# Designing a minibinder for a uroporphyrinogen III synthase domain protein

The target is the tetrapyrrole biosynthesis uroporphyrinogen III synthase domain-containing protein from a Dehalococcoidia bacterium.

Target sequence: MLRVILVAGPQDDQLETVAEALASTPLTAVYMPRSMMPAAQAIADRHTMRATPSDQLYAGATAIDVVRGLAEHEEGTVAIVAAPSVVREVIVHALDAPVPPERLALEPGSIAEVEVRTDAPWTVNRINDACHLA

Starting binder: MYIDPKAGKIIDIPVEYYSDVFKQLLLRGYTITFVGDMVFVAKSEEEKLLIKLEIIGETLRLNIYKA

The two are predicted to dock like this:
């Protein structure tokens, strides 16, 4: 089982706030498409690591494949920074439901959390967590 | 799953249906925003609910408050 923390693409003035919100969460890796490098590296810096780019994270279908592949070989907790539309598609996949887009209008910099399994249904633990963005 | 909008309503469901809470609320027209650990606001055009989740053994308890 892999815990996946999904960060909806934060605005430039939110990078340190998001990084602080995740500073005490043990992370084994931070992933992002290259356009999200500054946000992902701000998170990774708090964990003394380099963020790992993956251009498959530009689209929801390929992002789902990335998440599934990570769960086959990794355990623990990873962070993924991606555009809100990509985060939404991963959440909808985990819910296995035809959720209209307006229901998942994720705030920039919000956090969602999914538990990913190779041989069982995925679990959504939280959606659109904006507590840190006050 | 049935969600009564009255304040102080408690609903107990099996813990394996944890994600179904979000799924059913979203399909019924609510948006979801987490505001604390296992605490979220579910908002529709008609109402705003504060929902606190508790795991008690194999039971998920929903504590539902109308805001």
């Amino acid at each position: 089982m892999l815990r996946v923390i999904l960060v909806a693409g934060p605005q430039d003035d939110q990078l340190e706030t998001v990084a602080e919100a995740l500073a005490s969460t043990p992370l084994t890796a931070v992933y992002m498409p290259r356009s999200m490098m500054p946000a992902a590296q701000a998170i990774a810096d708090r964990h003394t690591m380099r963020a790992t780019p993956s251009d498959q994270l530009y689209a929801g279908a390929t992002a789902i494949d990335v998440v599934r592949g990570l769960a086959e070989h990794e355990e623990g907790t990873v962070a993924i920074v991606a555009a809100p539309s990509v985060v939404r598609e991963v959440i909808v996949h985990a819910l296995d439901a035809p959720v209209p887009p307006e229901r998942l209008a994720l705030e920039p910099g919000s956090i969602a959390e999914v538990e990913v399994r190779t041989d069982a249904p995925w679990t959504v633990n939280r959606i659109n967590d904006a507590c840190h963005l006050a | 799953m049935y969600i009564d909008p009255k304040a102080g309503k408690i609903i107990d469901i099996p813990v394996e249906y944890y994600s179904d809470v979000f799924k059913q609320l979203l399909l019924r027209g609510y948006t979801i925003t987490f505001v604390g650990d296992m605490v979220f606001v579910a908002k529709s055009e008609e109402e705003k609910l504060l929902i606190k989740l508790e795991i008690i053994g194999e039971t998920l308890r929903l504590n539902i408050y109308k805001a």

Every structure and every effect on binding described here comes from computation, not experiment.

## The binder's helix and strand

Does predicted binding rise after S19F, L27Y and F34K?

No, it falls sharply, and the binder adopts a different pose. In the starting binder, Phe34 rests against target Arg126, Ile127 and Asp129 and pairs its backbone with Ile127 and Asn128. Lys34 instead forms a salt bridge with target Asp96. Binder position 19 trades a hydrogen bond to target Val124 for largely nonpolar contacts, and position 27 leaves target Pro98 and Val99. The starting binder remains the parent sequence, on which variants are built until one improves on it.

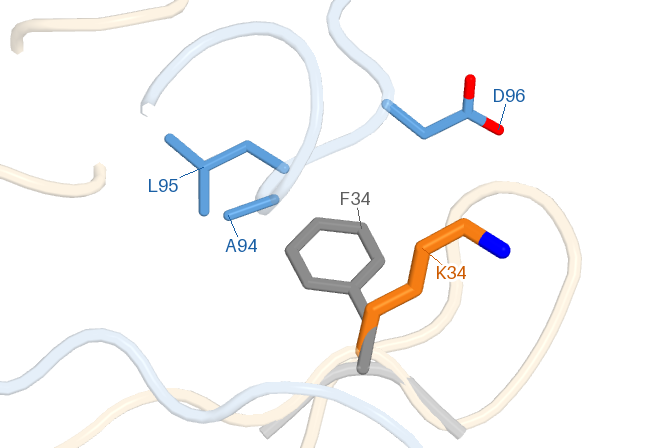
F34K near target Ala94, Leu95 and Asp96, with the old binder laid onto the new pose, the old side chain gray, the new one orange and target residues blue. In every panel, a dashed line is a polar contact in that particular model; the text follows the consensus of the predictions, so the two can differ.

Relative to the parent sequence, is the F22A, Y30L variant predicted to bind more tightly or more loosely?

Far more loosely, and it cannot be placed reliably on the target. Binder Phe22 lies against target Val124, Asn125 and Ile127, whereas binder Tyr30 only grazes target Arg103. Removing the ring at 22 is the likelier cause, though the paired swaps leave that unproven.

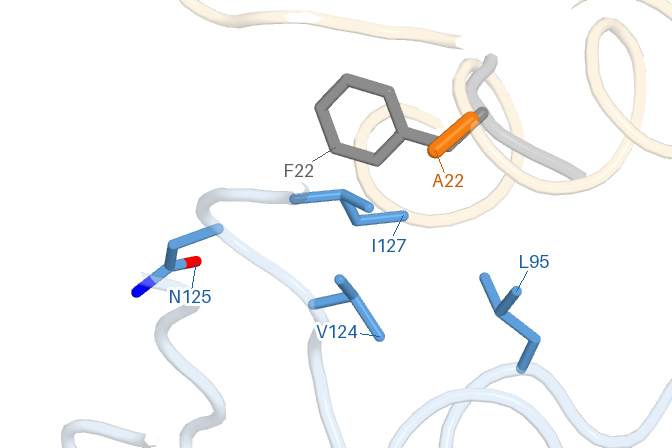
F22A beside target Leu95, Val124, Asn125 and Ile127.

The variant with Y18W, L26I and F34W is a better predicted binder than the parent sequence: agree or disagree?

Disagree; it is modelled as much worse. Binder Trp18 keeps the hydrogen bond to the backbone of target Asn125. Binder Ile26 still meets target Val99, Arg103 and Leu104 but loses its backbone bond to Arg103. Target Ile127 loses its contacts with binder positions 32 and 34, suggesting that the strand sits less snugly.

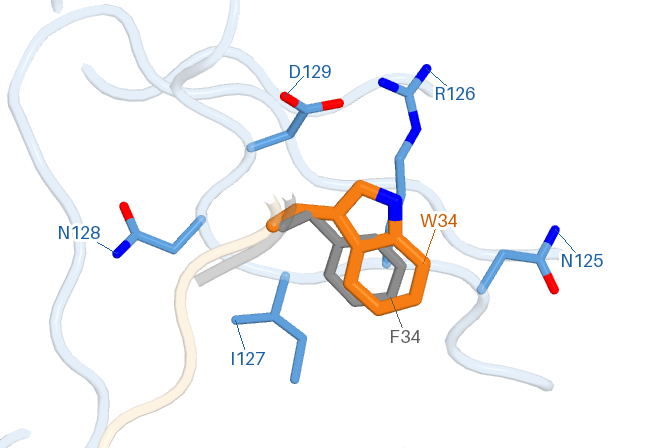
F34W alongside the target stretch from Asn125 to Asp129.

Do Y18F and K23Y bring a computed gain, a loss or no change?

A large loss, with no dependable pose. In the parent sequence, Tyr18 hydrogen-bonds to the backbone of target Asn125, and Lys23 leans on target Ala97. One swap removes a hydroxyl and the other replaces a flexible, charged chain with a bulky ring; their effects cannot be separated here.

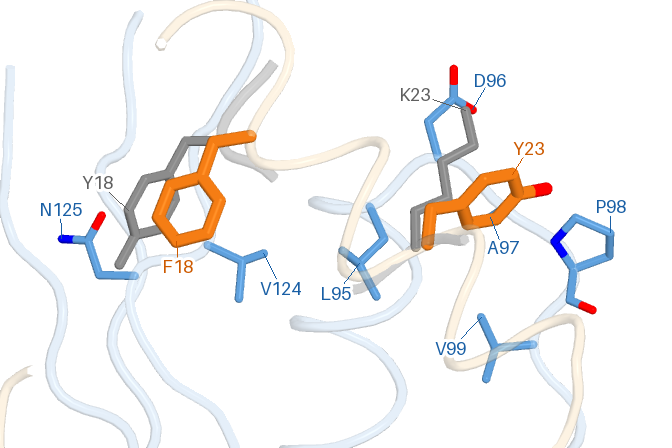
K23Y and Y18F laid onto the earlier pose, near target Leu95 to Val99, Val124 and Asn125.

## The strand and the segment leading into it

Is binding expected to rise after L27F and T33A?

No, it is expected to fall. Binder Phe27 gains a backbone hydrogen bond to target Arg103 but gives up leucine's nonpolar contact with target Pro98 and Val99. Binder Ala33 lacks a hydroxyl and loses threonine's hydrogen bond to target Asn128, while binder Ile32 slips off target Ile127. The new bond apparently does not repay these losses.

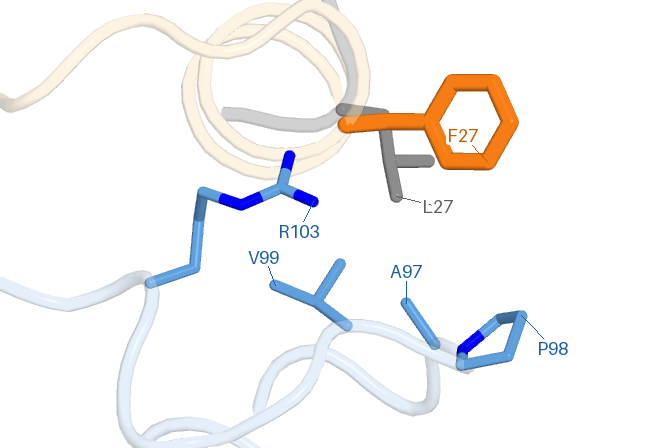
L27F beside target Ala97, Pro98, Val99 and Arg103.

Do Y30F, I32A and F34V make a tighter or a looser predicted binder?

A much looser one, whose position on the target is uncertain. Binder Ile32 and Phe34 both cover target Ile127 in the parent sequence. Shrinking them together probably strips too much nonpolar surface from the strand, although removing the hydroxyl of binder Tyr30 may contribute.

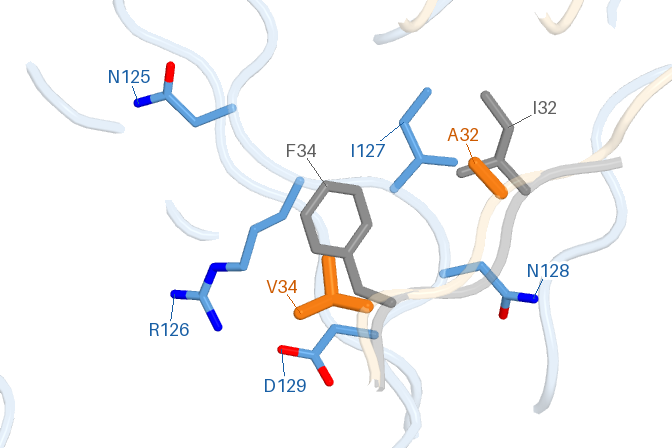
F34V and I32A next to target Asn125 through Asp129.

F22M with Y30R improves modelled binding: agree or disagree?

Disagree; the prediction is far worse and yields no trustworthy pose. Methionine keeps binder position 22 nonpolar but replaces the ring facing target Val124 and Ile127 with a flexible chain. Binder Arg30 could also bring a positive charge near target Arg103. Without a pose, both explanations are guesses.

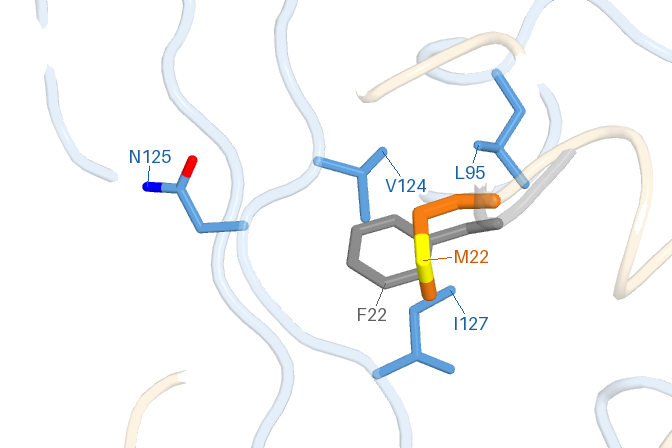
F22M laid onto the earlier pose, among target Leu95, Val124, Asn125 and Ile127.

Gain, loss or no change in predicted binding from L26Y and T33Q?

Essentially no change, so neither swap is kept. Binder Tyr26 holds on to target Val99 and Leu104, leaves Arg103 and reaches Leu95 and Ile127. Binder Gln33 touches target Asn128 without the former hydrogen bond. Elsewhere, binder Lys23 gains a bond to the backbone of target Asp96, and binder Ile32 loses target Ile127. These exchanges seem to cancel.

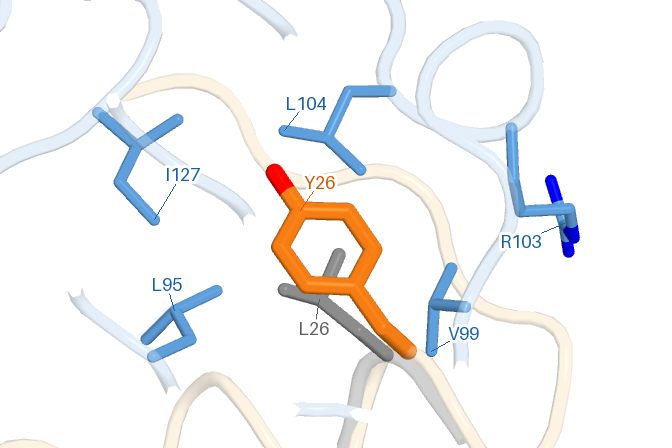
L26Y among target Leu95, Val99, Arg103, Leu104 and Ile127.

## The helix face and its flanks

Does computed binding rise after Y18H and F34L?

No, it drops steeply. Binder His18 only brushes target Asn125, without tyrosine's hydrogen bond. Binder Leu34 keeps its backbone pairing with target Asn128 but loses both packing and pairing with Ile127, which binder Ile32 also leaves. Trp34 shows the same pattern, hinting that phenylalanine fits here better than a larger or a smaller nonpolar residue.

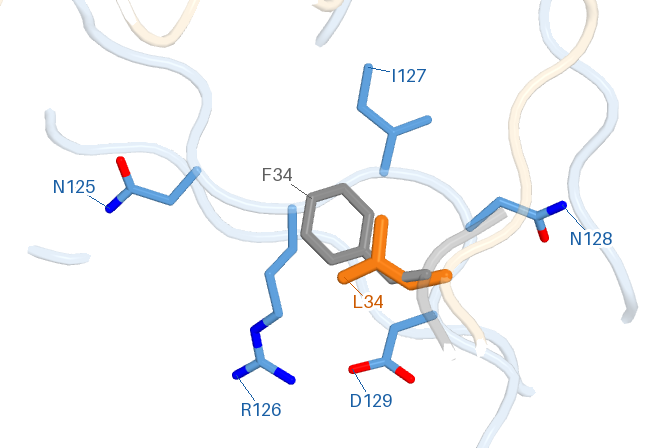
F34L alongside target Asn125 through Asp129.

Compared with the parent sequence, is the Y18F, F22I variant modelled as tighter or looser?

Neither; predicted affinity is about the same, and the parent sequence stays. Both new side chains make only faint contact, and binder Ile32 loses its backbone bond to target Asn128. However, binder Ser19, Leu26 and Val35 pick up target Thr123, Leu95 and Cys131, respectively, which may compensate. Neither the hydroxyl at 18 nor the ring at 22 appears indispensable.

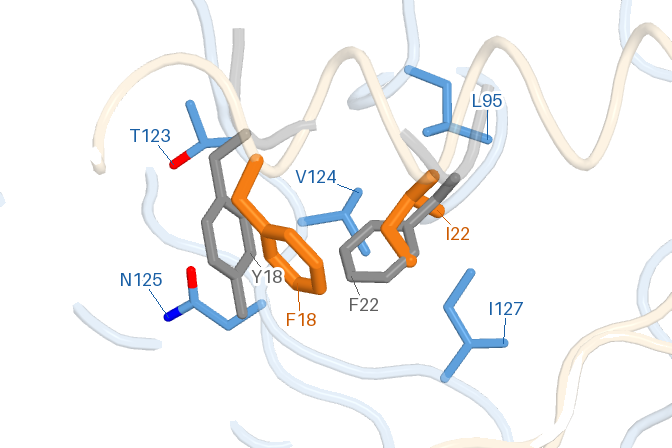
F22I and Y18F near target Leu95, Thr123, Val124, Asn125 and Ile127.

Y18T with S19Y gives a better predicted binder: agree or disagree?

Disagree; it fares far worse, and no convincing pose emerges. In the parent sequence, Tyr18 and Ser19 hydrogen-bond to the target backbone at Asn125 and Val124. Threonine may be too short to reach, and tyrosine too bulky for serine's place, as the shifted pose of the Phe19 variant also suggests.

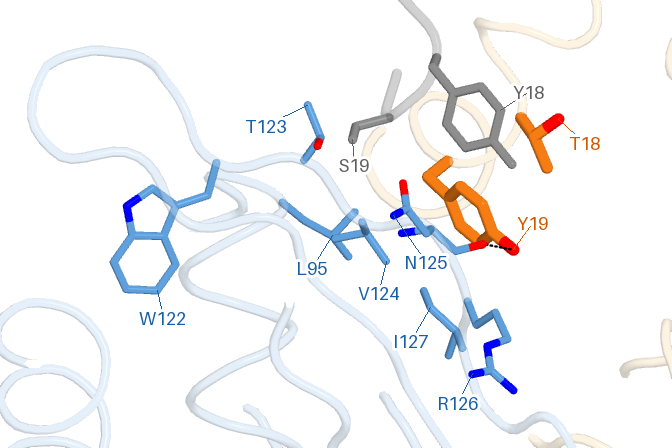
S19Y and Y18T beside target Leu95 and Trp122 through Ile127.

Should L26W and Y30K bring a gain, a loss or no change?

A large predicted loss, leaving the binding mode unresolved. Binder Leu26 nestles among target Val99, Arg103 and Leu104. Tyrosine is tolerated there in another variant, but tryptophan's wider rings may not fit. Binder Lys30, like Arg30, might also be repelled by target Arg103.

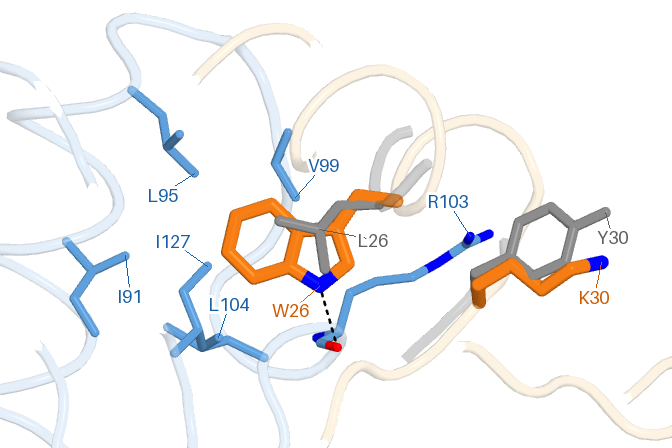
L26W and Y30K with target residues including Leu95, Val99, Arg103 and Leu104.

Does modelled binding rise after Y18K and T31H?

Yes, it rises, and this variant becomes the parent sequence. Binder Lys18 preserves tyrosine's contact with target Asn125 and the hydrogen bond to its backbone, plausibly because it too is long and ends in a donor. Binder His31 skims target Arg103 and Ala105. Binder Leu27 gains a backbone bond to target Arg103, while binder Leu26, Leu27 and Ile32 lose packing against target Arg103, Pro98 and Ile127, respectively. These contacts do not clearly explain the improvement.

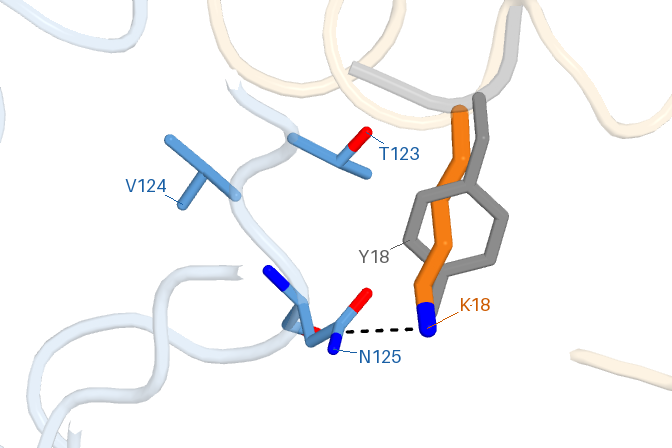
Y18K next to target Thr123, Val124 and Asn125.

Relative to this parent sequence, is the S19N, D20E, L27V variant a tighter or a looser predicted binder?

Tighter, and all three swaps are carried forward. Binder Asn19 keeps serine's hydrogen bond to the backbone of target Val124, adds bonds to the backbones of Ala94 and Trp122, and rests on Leu95. An amide can both donate and accept hydrogen bonds, which probably suits this exposed backbone.

Binder Val27 sits against target Pro98 in place of Val99 and Arg103, and binder Glu20 makes no lasting contact. Binder Phe22 exchanges target Asn125 for Leu95, binder Lys23 moves its hydrogen bond from the backbone of target Leu95 to that of Asp96, and binder Lys18 gains a bond to target Asn125. Asn19 is the most visible contributor, but no variant isolates it.

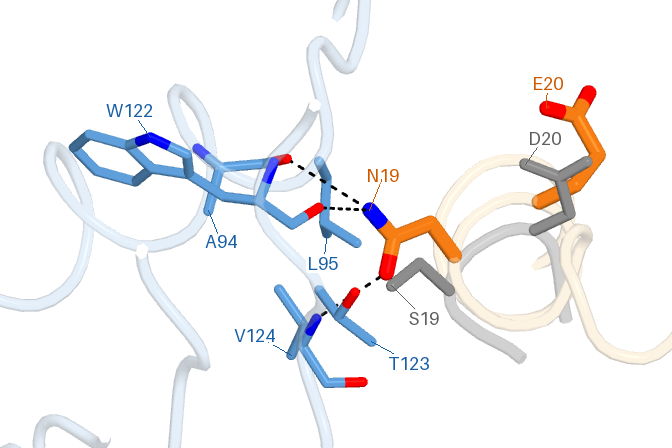
S19N and D20E near target Ala94, Leu95, Trp122, Thr123 and Val124.

## The strand and its surroundings

K23L, T33N and F34E improve computed binding over the parent sequence: agree or disagree?

Disagree; it becomes much weaker, with no reliable placement. Leucine cannot supply the hydrogen bond from binder Lys23 to the backbone of target Asp96. Binder Glu34 puts a negative charge where a ring met target Ile127 and the acidic Asp129, and binder Asn33 may disturb the bond to target Asn128. Any of these could contribute.

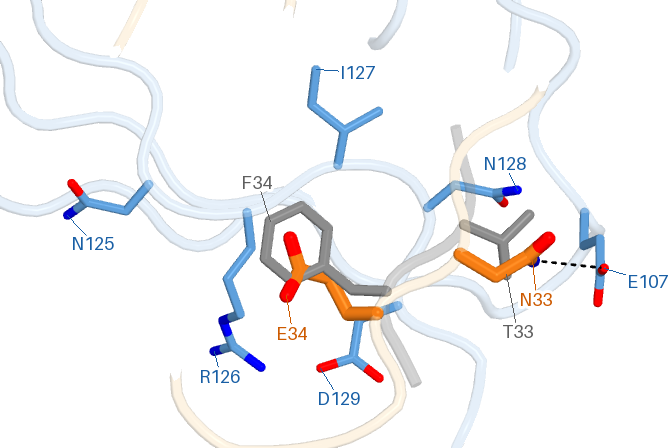
F34E and T33N beside target Glu107 and Asn125 through Asp129.

Is a gain, a loss or no change predicted from V27A and V35A?

A large loss, and the pose becomes uncertain. Binder Val27 contacts target Pro98, while binder Val35 only just reaches target Cys131. Such modest contacts hardly explain the size of the drop. Valine favors strands more than alanine does, so V35A might also unsettle the binder's own fold.

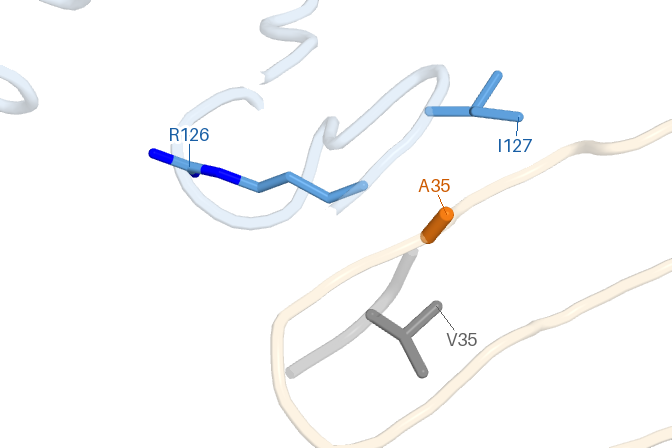
V35A laid onto the earlier pose, with target Arg126 and Ile127.

Does predicted binding rise after K18Y, N19F and F34L?

No, it falls a long way, without a well-defined pose. Binder Phe19 cannot reproduce asparagine's hydrogen bonds to the target backbone, and Leu34 has already accompanied a loss of contact with target Ile127. Tyr18 is accommodated in the starting binder, so the other swaps seem likelier to account for most of the damage.

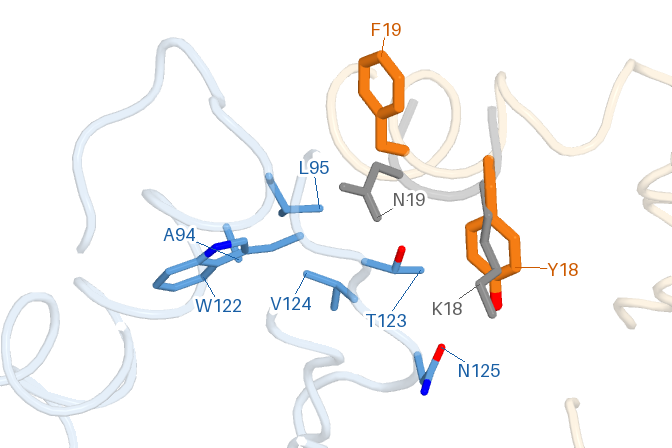
N19F and K18Y laid onto the earlier pose, near target Ala94, Leu95 and Trp122 through Asn125.

Is the A7P, H31T variant expected to bind more tightly or more loosely than the parent sequence?

More tightly in the prediction, so both swaps are kept. The restored binder Thr31 lies against target Ala105, as His31 does in the parent sequence. Binder position 7 has no sustained target contact before or after, and binder Ile32 loses its backbone bond to target Asn128. The contacts leave the gain unexplained, though proline might stiffen the binder loop it occupies.

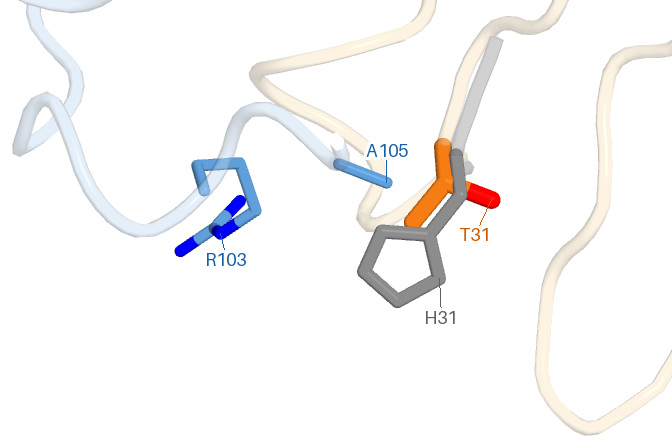
H31T beside target Arg103 and Ala105.

## The interface as a whole

The best design carries A7P, Y18K, S19N, D20E and L27V, and is predicted to bind far better than the starting binder.

Its sequence: MYIDPKPGKIIDIPVEYKNEVFKQLLVRGYTITFVGDMVFVAKSEEEKLLIKLEIIGETLRLNIYKA

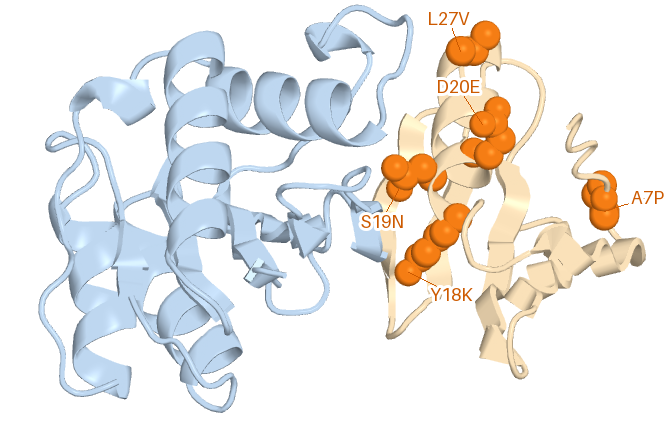
The final complex, with the target pale blue, the binder pale orange and side chains that differ from the start as orange spheres.

The predictions favor a binder whose helix covers the target's nonpolar surface while hydrogen-bonding to the backbone around it. At binder position 19, a compact amide reaches target Ala94, Trp122 and Val124. Nonpolar binder Phe22, Leu26 and Val27 cover target Leu95, Pro98, Val99, Leu104, Val124 and Ile127, with some latitude at 22 and 26. Binder Lys23 lies along target Ala97 and Pro98 and bonds to the backbone of Asp96. Binder Lys18 is retained but is not among the final design's main contacts.

On the binder's strand, the predictions favor Thr31 against target Ala105, Ile32 against target Ile127, and a hydroxyl at 33 for target Asn128. Binder Phe34 combines ring packing with backbone pairing to target Ile127 and Asn128, and every variant replacing it is predicted to bind far worse.

They disfavor aromatic residues at binder position 19, loss of Lys23, tryptophan at 26, replacement of Tyr30, and trimming nonpolar interface residues to alanine. Because every variant combines swaps, each of these preferences is an inference.